Side chains at the interface of a minibinder and a Sesamum DUF4283 protein

The surface covered by the binder was made of a short stretch of helix, several neighbouring strands and the loops around them, and it offered nonpolar side chains, charged side chains and exposed backbone. It belonged to the target, a DUF4283 domain-containing protein from Sesamum. The binder was a helical miniprotein of 82 residues that met this surface with its third and fourth helices.

Target sequence: MARRVWIAGFYVVGRVLSSKPFHPEALQSTLRMAFNPGKGMDFKMIEGDRFLLQFFHSLDRERVLARSPWAYDKNLVILAPVDYEDNPNLVDFKFL

Starting binder sequence: MLKKAYERFMKKYGKDMTKEQKKALKKIYDTLKEMFEKGYIKDEEAAEIVNSLMIRFKHLGGKADFQASYENAKGVYEKLEQ

Here is the predicted structure of the unmutated complex.
């Protein structure tokens, strides 16, 4: 029986660079097709029009990060890695 | 904002980057600048992309592959030009 382990998680926070509304289910489906994660991926909307991804293998996360920014419906999607102890709601893409 | 984000990235991590990483980051910057000039993205959005690359660079201990990032950004730009 597999269980989720905090230090085993491979998390990414992301944001679609668009002022237009989008449906979370459509975004999730598009990202799963584009990312094609070998060991799967969980998706969750979080505060501030951001989303959280959890990968279950480090290579899946690294491949996705290596090719950021990504595309969704002609909009760029930015991603950043998140350690399991960080609060993804506090990631500030506009720092500096 | 874009130019400042790029300059801060180079100032903070430039000594830790390989020549290949610097070249690819410059290509990303030039692509984003052209997209901004054509109105495809806002200056702030372009800066956010550069900042996300800096976060990734730190996370990977300086082993980031920016060439793939450049190819993705260029691909989106080319689609917007269609």
């Amino acid at each position: 029986m597999a269980r989720r382990v905090w230090i085993a998680g491979f998390y990414v926070v992301g944001r679609v660079l668009s002022s237009k509304p989008f449906h979370p289910e459509a975004l999730q489906s598009t990202l799963r097709m584009a990312f094609n994660p070998g060991k799967g991926m969980d998706f969750k909307m979080i505060e501030g029009d951001r989303f959280l991804l959890q990968f279950f293998h480090s290579l899946d996360r690294e491949r996705v990060l290596a090719r950021s920014p990504w595309a969704y419906d002609k909009n760029l999607v930015i991603l950043a890695p998140v350690d399991y102890e960080d609060n993804p709601n506090l990631v500030d893409f506009k720092f500096l | 904002m874009l130019k400042k984000a790029y300059e801060r990235f180079m100032k903070k991590y430039g000594k830790d980057m390989t020549k290949e990483q610097k070249k690819a980051l410059k290509k990303i910057y030039d692509t984003l600048k052209e997209m901004f000039e054509k109105g495809y993205i806002k200056d702030e959005e372009a800066a956010e992309i550069v900042n996300s690359l800096m976060i990734r660079f730190k996370h990977l201990g300086g082993k980031a592959d920016f060439q793939a990032s450049y190819e993705n950004a260029k691909g989106v730009y080319e689609k917007l030009e269609q």

All structures and binding outcomes here were computational estimates, and none was measured. Each step made one replacement in the reference, meaning the best design up to that point, and compared the variant with it. The starting design was the first reference.

The first step put tryptophan in place of Val76, which lay in the binder's fourth helix against target Ala71 and Leu76. The prediction: no real change in binding. The large ring kept both partners and reached target Lys74 and Asn75, while other contacts shifted and binder Leu80 left Lys74. Gains and losses may have cancelled, and valine stayed.

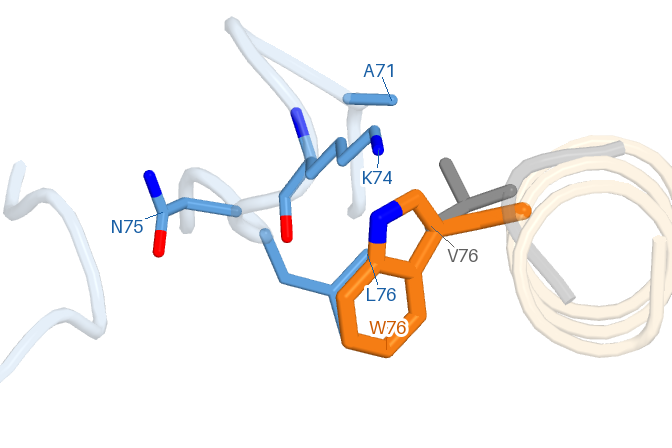
Tryptophan (orange) in place of binder Val76 (gray), with target Ala71, Lys74, Asn75 and Leu76 in blue. In every panel, a dashed line is a polar contact in that particular model; the text goes by what most predictions agree on, which may be fewer bonds.

One turn along the same helix, aspartate went in place of Leu80, which had rested on target Lys74. The sequence containing it was predicted to bind more loosely and was set aside. No reliable pose emerged to explain why, but a lysine nearby was evidently no guarantee that an acid would help.

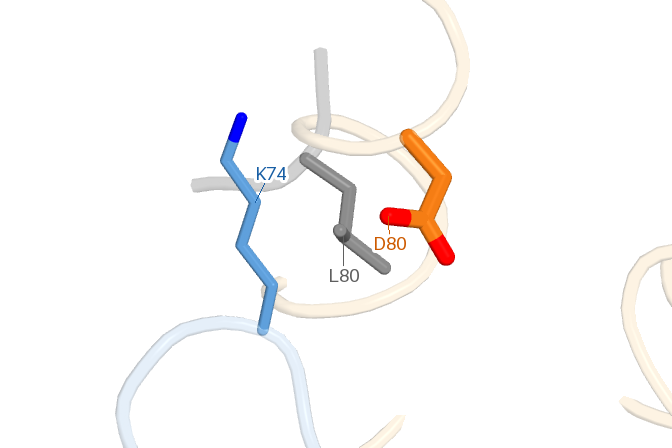
Aspartate in place of binder Leu80, with target Lys74.

In the binder's second helix, glutamate was tried in place of Met35, which only grazed target Leu76. For this variant, computed affinity fell far below that of the reference, and methionine stayed. The complex could not be modelled with confidence. Methionine often fills space between helices, so a charge here may have disturbed the binder's own packing as well as its approach to the target leucine.

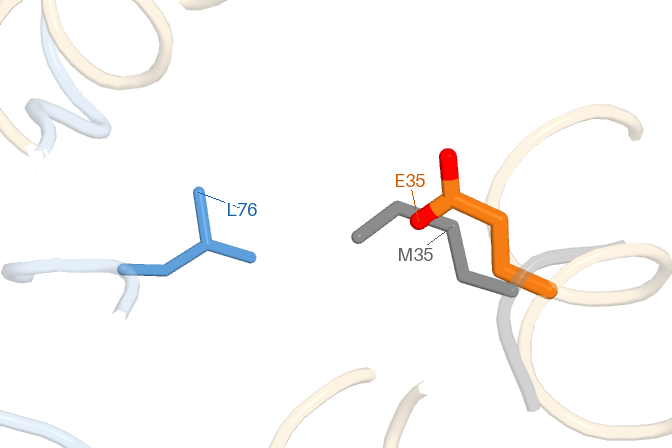
Glutamate in place of binder Met35, overlaid on the reference pose, with target Leu76.

The next step put methionine in place of Glu44, a third-helix residue with no lasting contact with the target. Once it was made, the modelled interaction was preserved much as in the reference. Methionine found no partner either, so its nonpolar surface probably went unused, and it was not adopted.

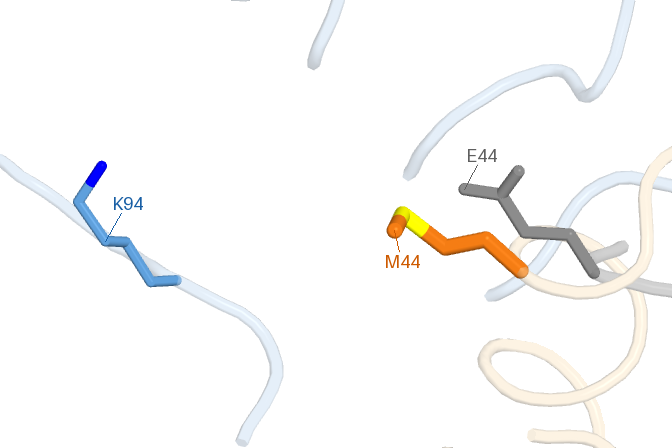
Methionine in place of binder Glu44, with target Lys94.

Further along that helix, glutamate went in place of Asn51, which had no consistent target partner at this stage. Predicted binding strength seemed level with the reference. Glutamate also stayed unengaged, which may explain the result, although binder Arg56 and Leu60 picked up packing on target Ser68 and Ala66, respectively. Asparagine was retained.

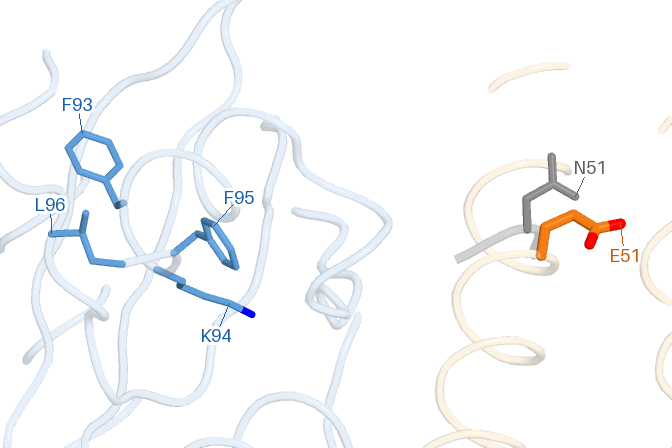
Glutamate in place of binder Asn51, with target Phe93, Lys94, Phe95 and Leu96.

Methionine was then tried in place of Ala73, a fourth-helix residue that brushed target Pro69. With this replacement, the complex was expected to form about as readily as before. Methionine made only light contact with target Leu76, while binder Arg56 and Val76 each lost some packing. There appeared to be room for a longer nonpolar chain but no reward for it, and alanine stayed.

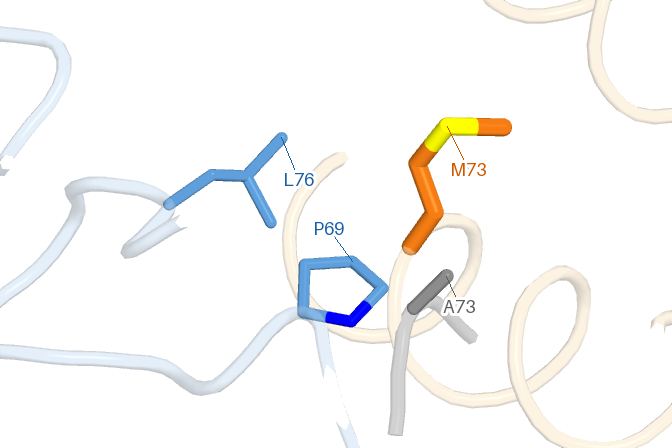
Methionine in place of binder Ala73, with target Pro69 and Leu76.

In the first helix, methionine went in place of Arg8, which had no stable hold on the target. The computed result: neither a better nor a worse binder. Methionine made no steady contact either, suggesting that the charge here mattered little, and the reference stood.

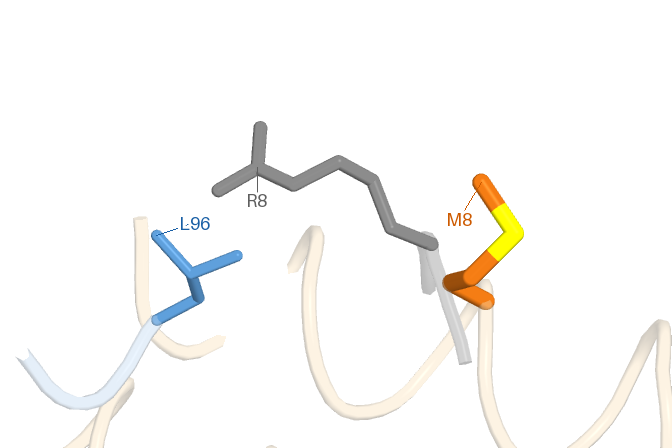
Methionine in place of binder Arg8, with target Leu96.

The following step put glycine in place of Glu44, still without a target partner in the third helix. The sequence containing glycine was predicted to bind with about the same tightness and was not kept. Glycine made no lasting contact, although binder Arg8, Asn51 and Ile55 now reached target Leu96. That leucine ended the target chain shown, and contacts with a possibly mobile end may have been worth little.

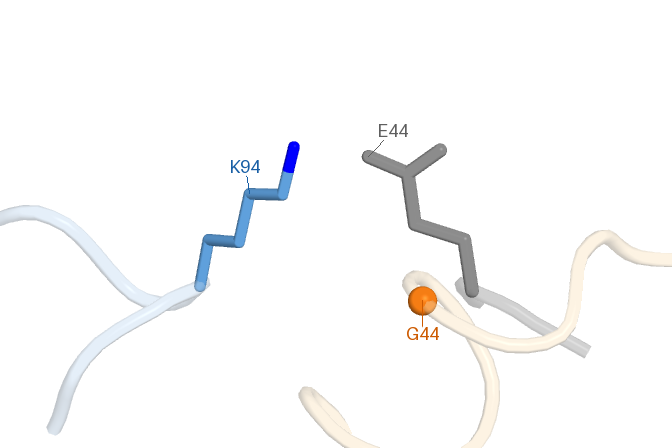
Glycine in place of binder Glu44, with target Lys94.

Aspartate was also tried in place of the unengaged Glu44, keeping the charge on a shorter chain. Modelled affinity stayed level, and glutamate remained. Aspartate did not engage the target, and contacts gained elsewhere, including a salt bridge from binder Asp65 to target Arg67, brought no clear benefit. With such different residues all tolerated, this side chain probably contributed little to the interface.

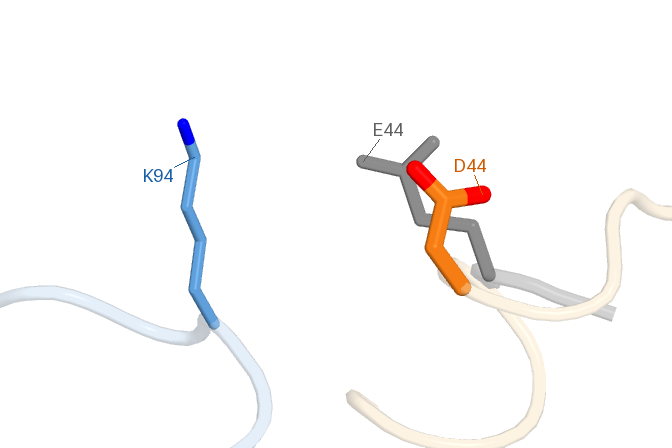
Aspartate in place of binder Glu44, with target Lys94.

Near the end of the fourth helix, asparagine went in place of Leu80, which had leaned on target Lys74. Once this replacement was made, the predicted interaction was strengthened, and the variant became the reference. Asparagine formed a hydrogen bond to the backbone of that lysine. Elsewhere, binder Leu60 settled against target Leu65 and Ala66, and the backbones of binder Asp65 and target Ala66 became hydrogen-bonded. Aspartate, almost the same shape, had fared worse than leucine. A plausible reason was that a neutral amide can donate a hydrogen bond to a backbone carbonyl, which a carboxylate cannot.

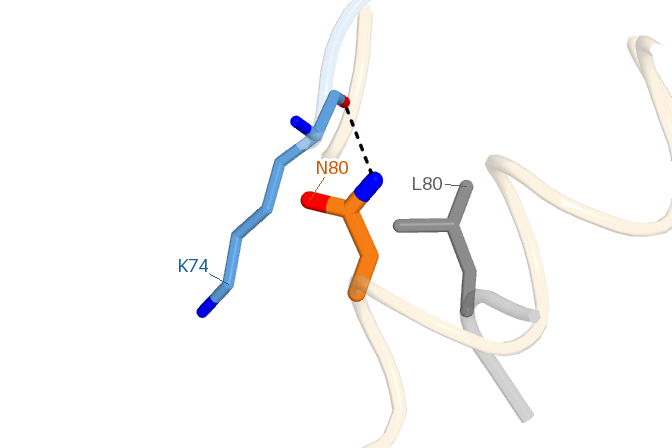
Asparagine in place of binder Leu80, with target Lys74.

With Asn80 carried forward in the binder, arginine was put in place of Ala73, which now sat against target Leu76. Computed binding strength seemed far lower than for the reference, and the variant was dropped. It gave no dependable pose. Since the long methionine had been tolerated earlier, the likelier problem was a bulky charged group in nonpolar surroundings, more than length alone.

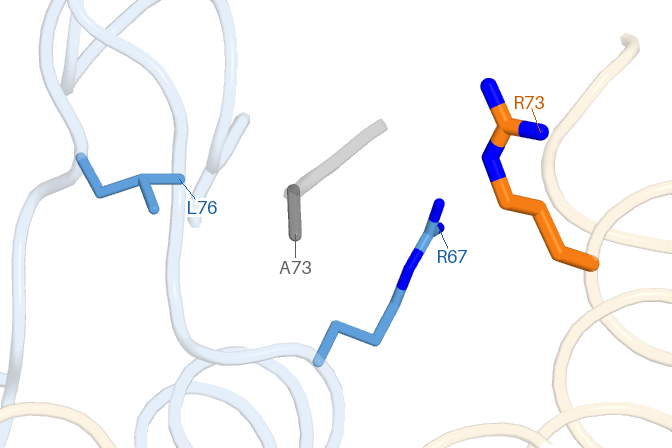
Arginine in place of binder Ala73, overlaid on the reference pose, with target Arg67 and Leu76.

In the third helix, valine went in place of Ile49, which had nestled among target Leu17, Pro69, Leu76 and Ile78. The resulting complex was expected to form more readily, and Val49 joined Asn80 in the reference. Valine, one carbon smaller, kept only the contact with target Ile78, so the contacts did not explain the gain. Perhaps isoleucine had slightly crowded this nonpolar patch.

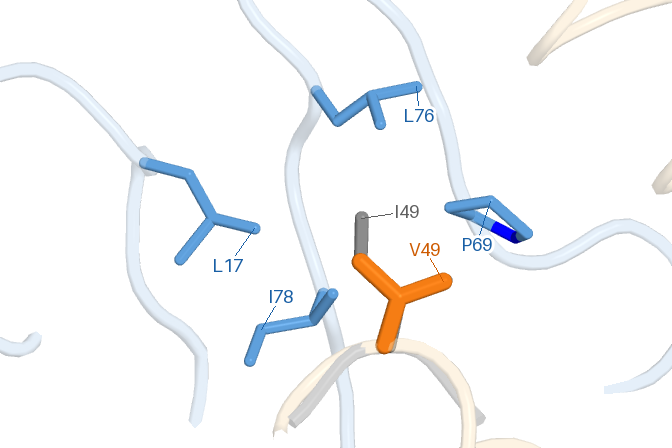
Valine in place of binder Ile49, with target Leu17, Pro69, Leu76 and Ile78.

Leucine was next tried in place of Asn72, which reached from the fourth helix to hydrogen-bond with the backbone of target Arg67 and Pro69. The prediction: a worse binder. Leucine merely skimmed those residues, and binder Ala68 lost its packing on target Arg67, although binder Ser52 and His59 gained contacts. A hydrocarbon side chain cannot supply the amide's hydrogen bonds, which probably accounted for the loss. Asparagine stayed.

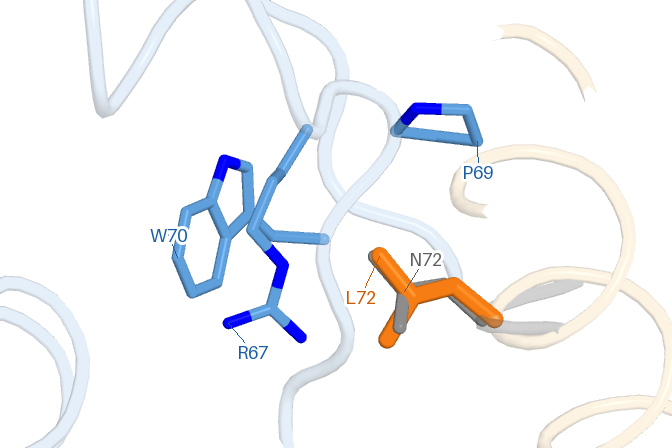
Leucine in place of binder Asn72, with target Arg67, Pro69 and Trp70.

Early in the third helix, aspartate went in place of Glu45, which lay against target Leu17. The sequence containing it bound, in the computation, about as tightly as the reference and was not carried forward. Aspartate kept that contact and added a salt bridge to target Arg15, and some packing appeared elsewhere. Surface salt bridges often barely repay the cost of shedding water, which may have been the case here.

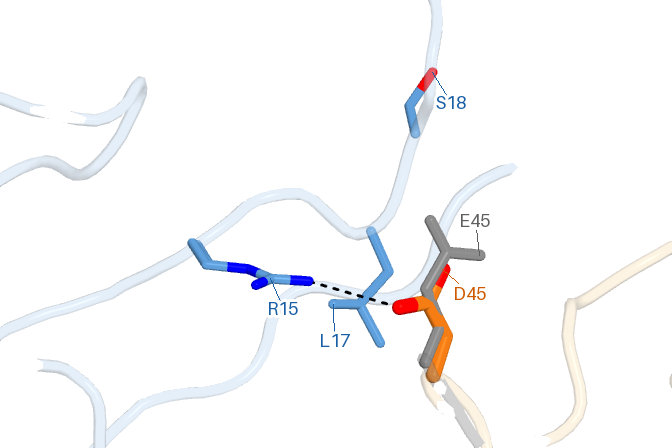
Aspartate in place of binder Glu45, with target Arg15, Leu17 and Ser18.

Another step put aspartate in place of Ala73, which in this reference lightly touched target Leu76. Predicted affinity fell steeply, and alanine was again retained. No trustworthy pose was obtained. Charges of both signs had now fared badly where alanine and methionine were accepted, suggesting that the site was too sheltered from water to hold a charge.

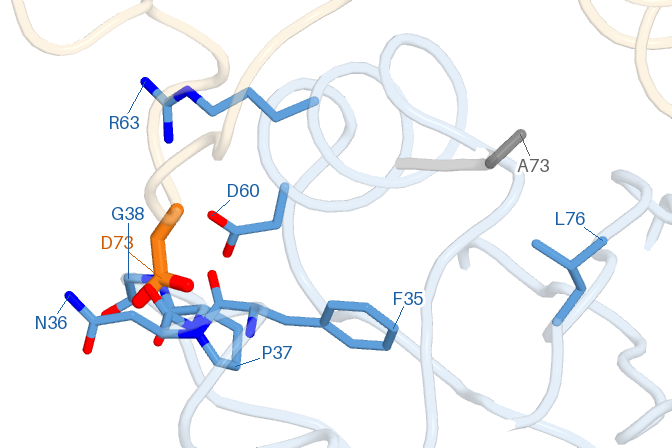
Aspartate in place of binder Ala73, overlaid on the reference pose, with target residues including Phe35, Asp60, Arg63 and Leu76.

Serine was tried in place of Lys79, a fourth-helix residue in glancing contact with target Asp73 and Lys74. Once the replacement was made, the modelled interaction was essentially preserved. Serine rested against target Lys74, and the binder's positive charge had apparently gained little from the nearby aspartate. The reference was unchanged.

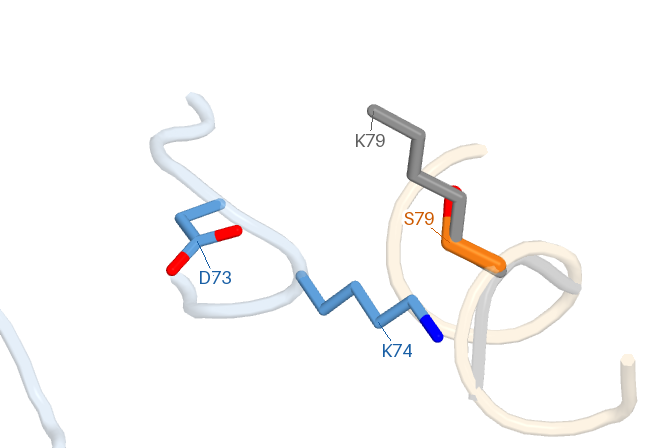
Serine in place of binder Lys79, with target Asp73 and Lys74.

In the third helix, asparagine went in place of Arg56, which had lain across target Leu65, Ala66 and Ser68 and hydrogen-bonded to their backbone. Predicted binding strength seemed far higher than for the reference, and the replacement was kept. Asparagine still touched target Leu65 but directed its hydrogen bond to the backbone of target Leu79, in a strand. Binder Asp65 also gained packing and a salt bridge with target Arg67. The short amide probably matched the strand's backbone well, and it may have spared the cost of confining a long, charged chain between the proteins.

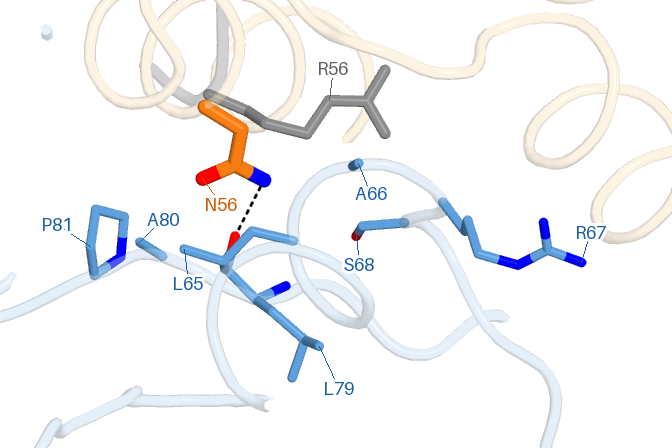
Asparagine in place of binder Arg56, with target Leu65 through Ser68 and Leu79 through Pro81.

In the loop between the third and fourth helices, tyrosine went in place of Ala64, which just reached target Ala66. With this replacement, the complex was expected to form less readily, and alanine stayed. Tyrosine lay against target Ala66 and hydrogen-bonded to the backbone of target Leu65 and Ser68, while binder Asn51 lost its packing on target Leu96. These contacts did not readily explain the decline, though fitting the ring may have strained the loop.

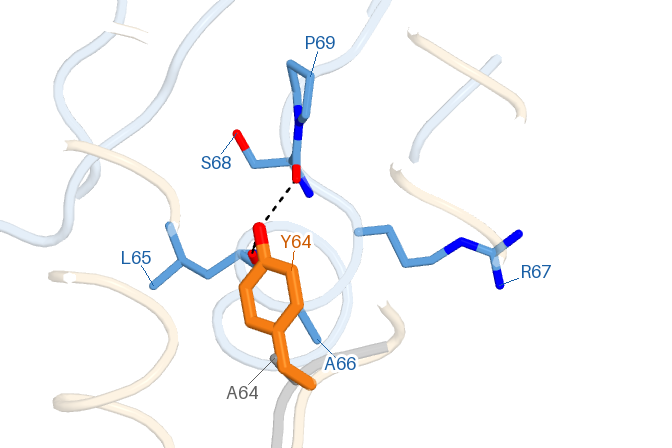
Tyrosine in place of binder Ala64, with target Leu65 through Pro69.

The best design overall carried valine in place of Ile49, asparagine in place of Arg56 and asparagine in place of Leu80. It was predicted to bind far better than the starting design, and its interface was modelled with confidence.

Final binder sequence: MLKKAYERFMKKYGKDMTKEQKKALKKIYDTLKEMFEKGYIKDEEAAEVVNSLMINFKHLGGKADFQASYENAKGVYEKNEQ

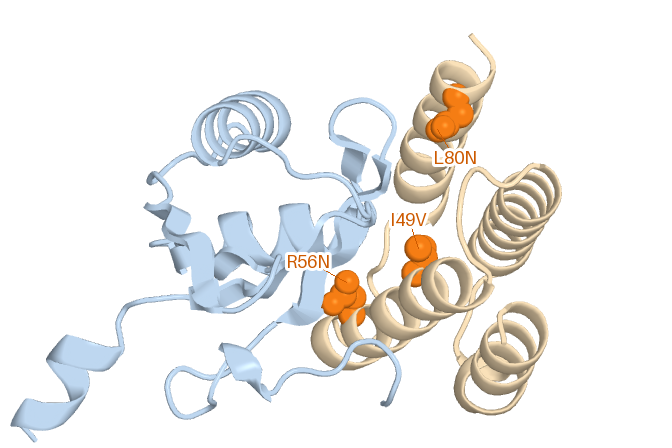
The whole final complex, with the target pale blue, the binder pale orange and binder Val49, Asn56 and Asn80 as orange spheres.

Taken together, the predictions favored short, neutral amides facing the target's exposed backbone. Binder Asn56 bonded to target Leu79, binder Asn72 to target Arg67 and Pro69, and binder Asn80 to target Lys74. Alongside these they favored nonpolar side chains over the target's Pro69, Leu76 and Ile78, with a compact valine at binder position 49, methionine at 35 and an uncharged residue at 73. Binder Ile55, Leu60 and Val76 supplied further packing, and binder Glu48 and Asp65 formed salt bridges with target Arg15 and Arg67, respectively, although of these only Val76 was varied. Binder positions 8, 44, 45, 51 and 79 tolerated the replacements tried.

The predictions weighed most heavily against glutamate at binder position 35 and either charge at 73. They also disfavored arginine at 56, aspartate at 80, leucine at 72 and tyrosine at 64. Added bulk and added contacts were unreliable guides, and what appeared to count was a side chain whose size and polarity suited the part of the target it faced.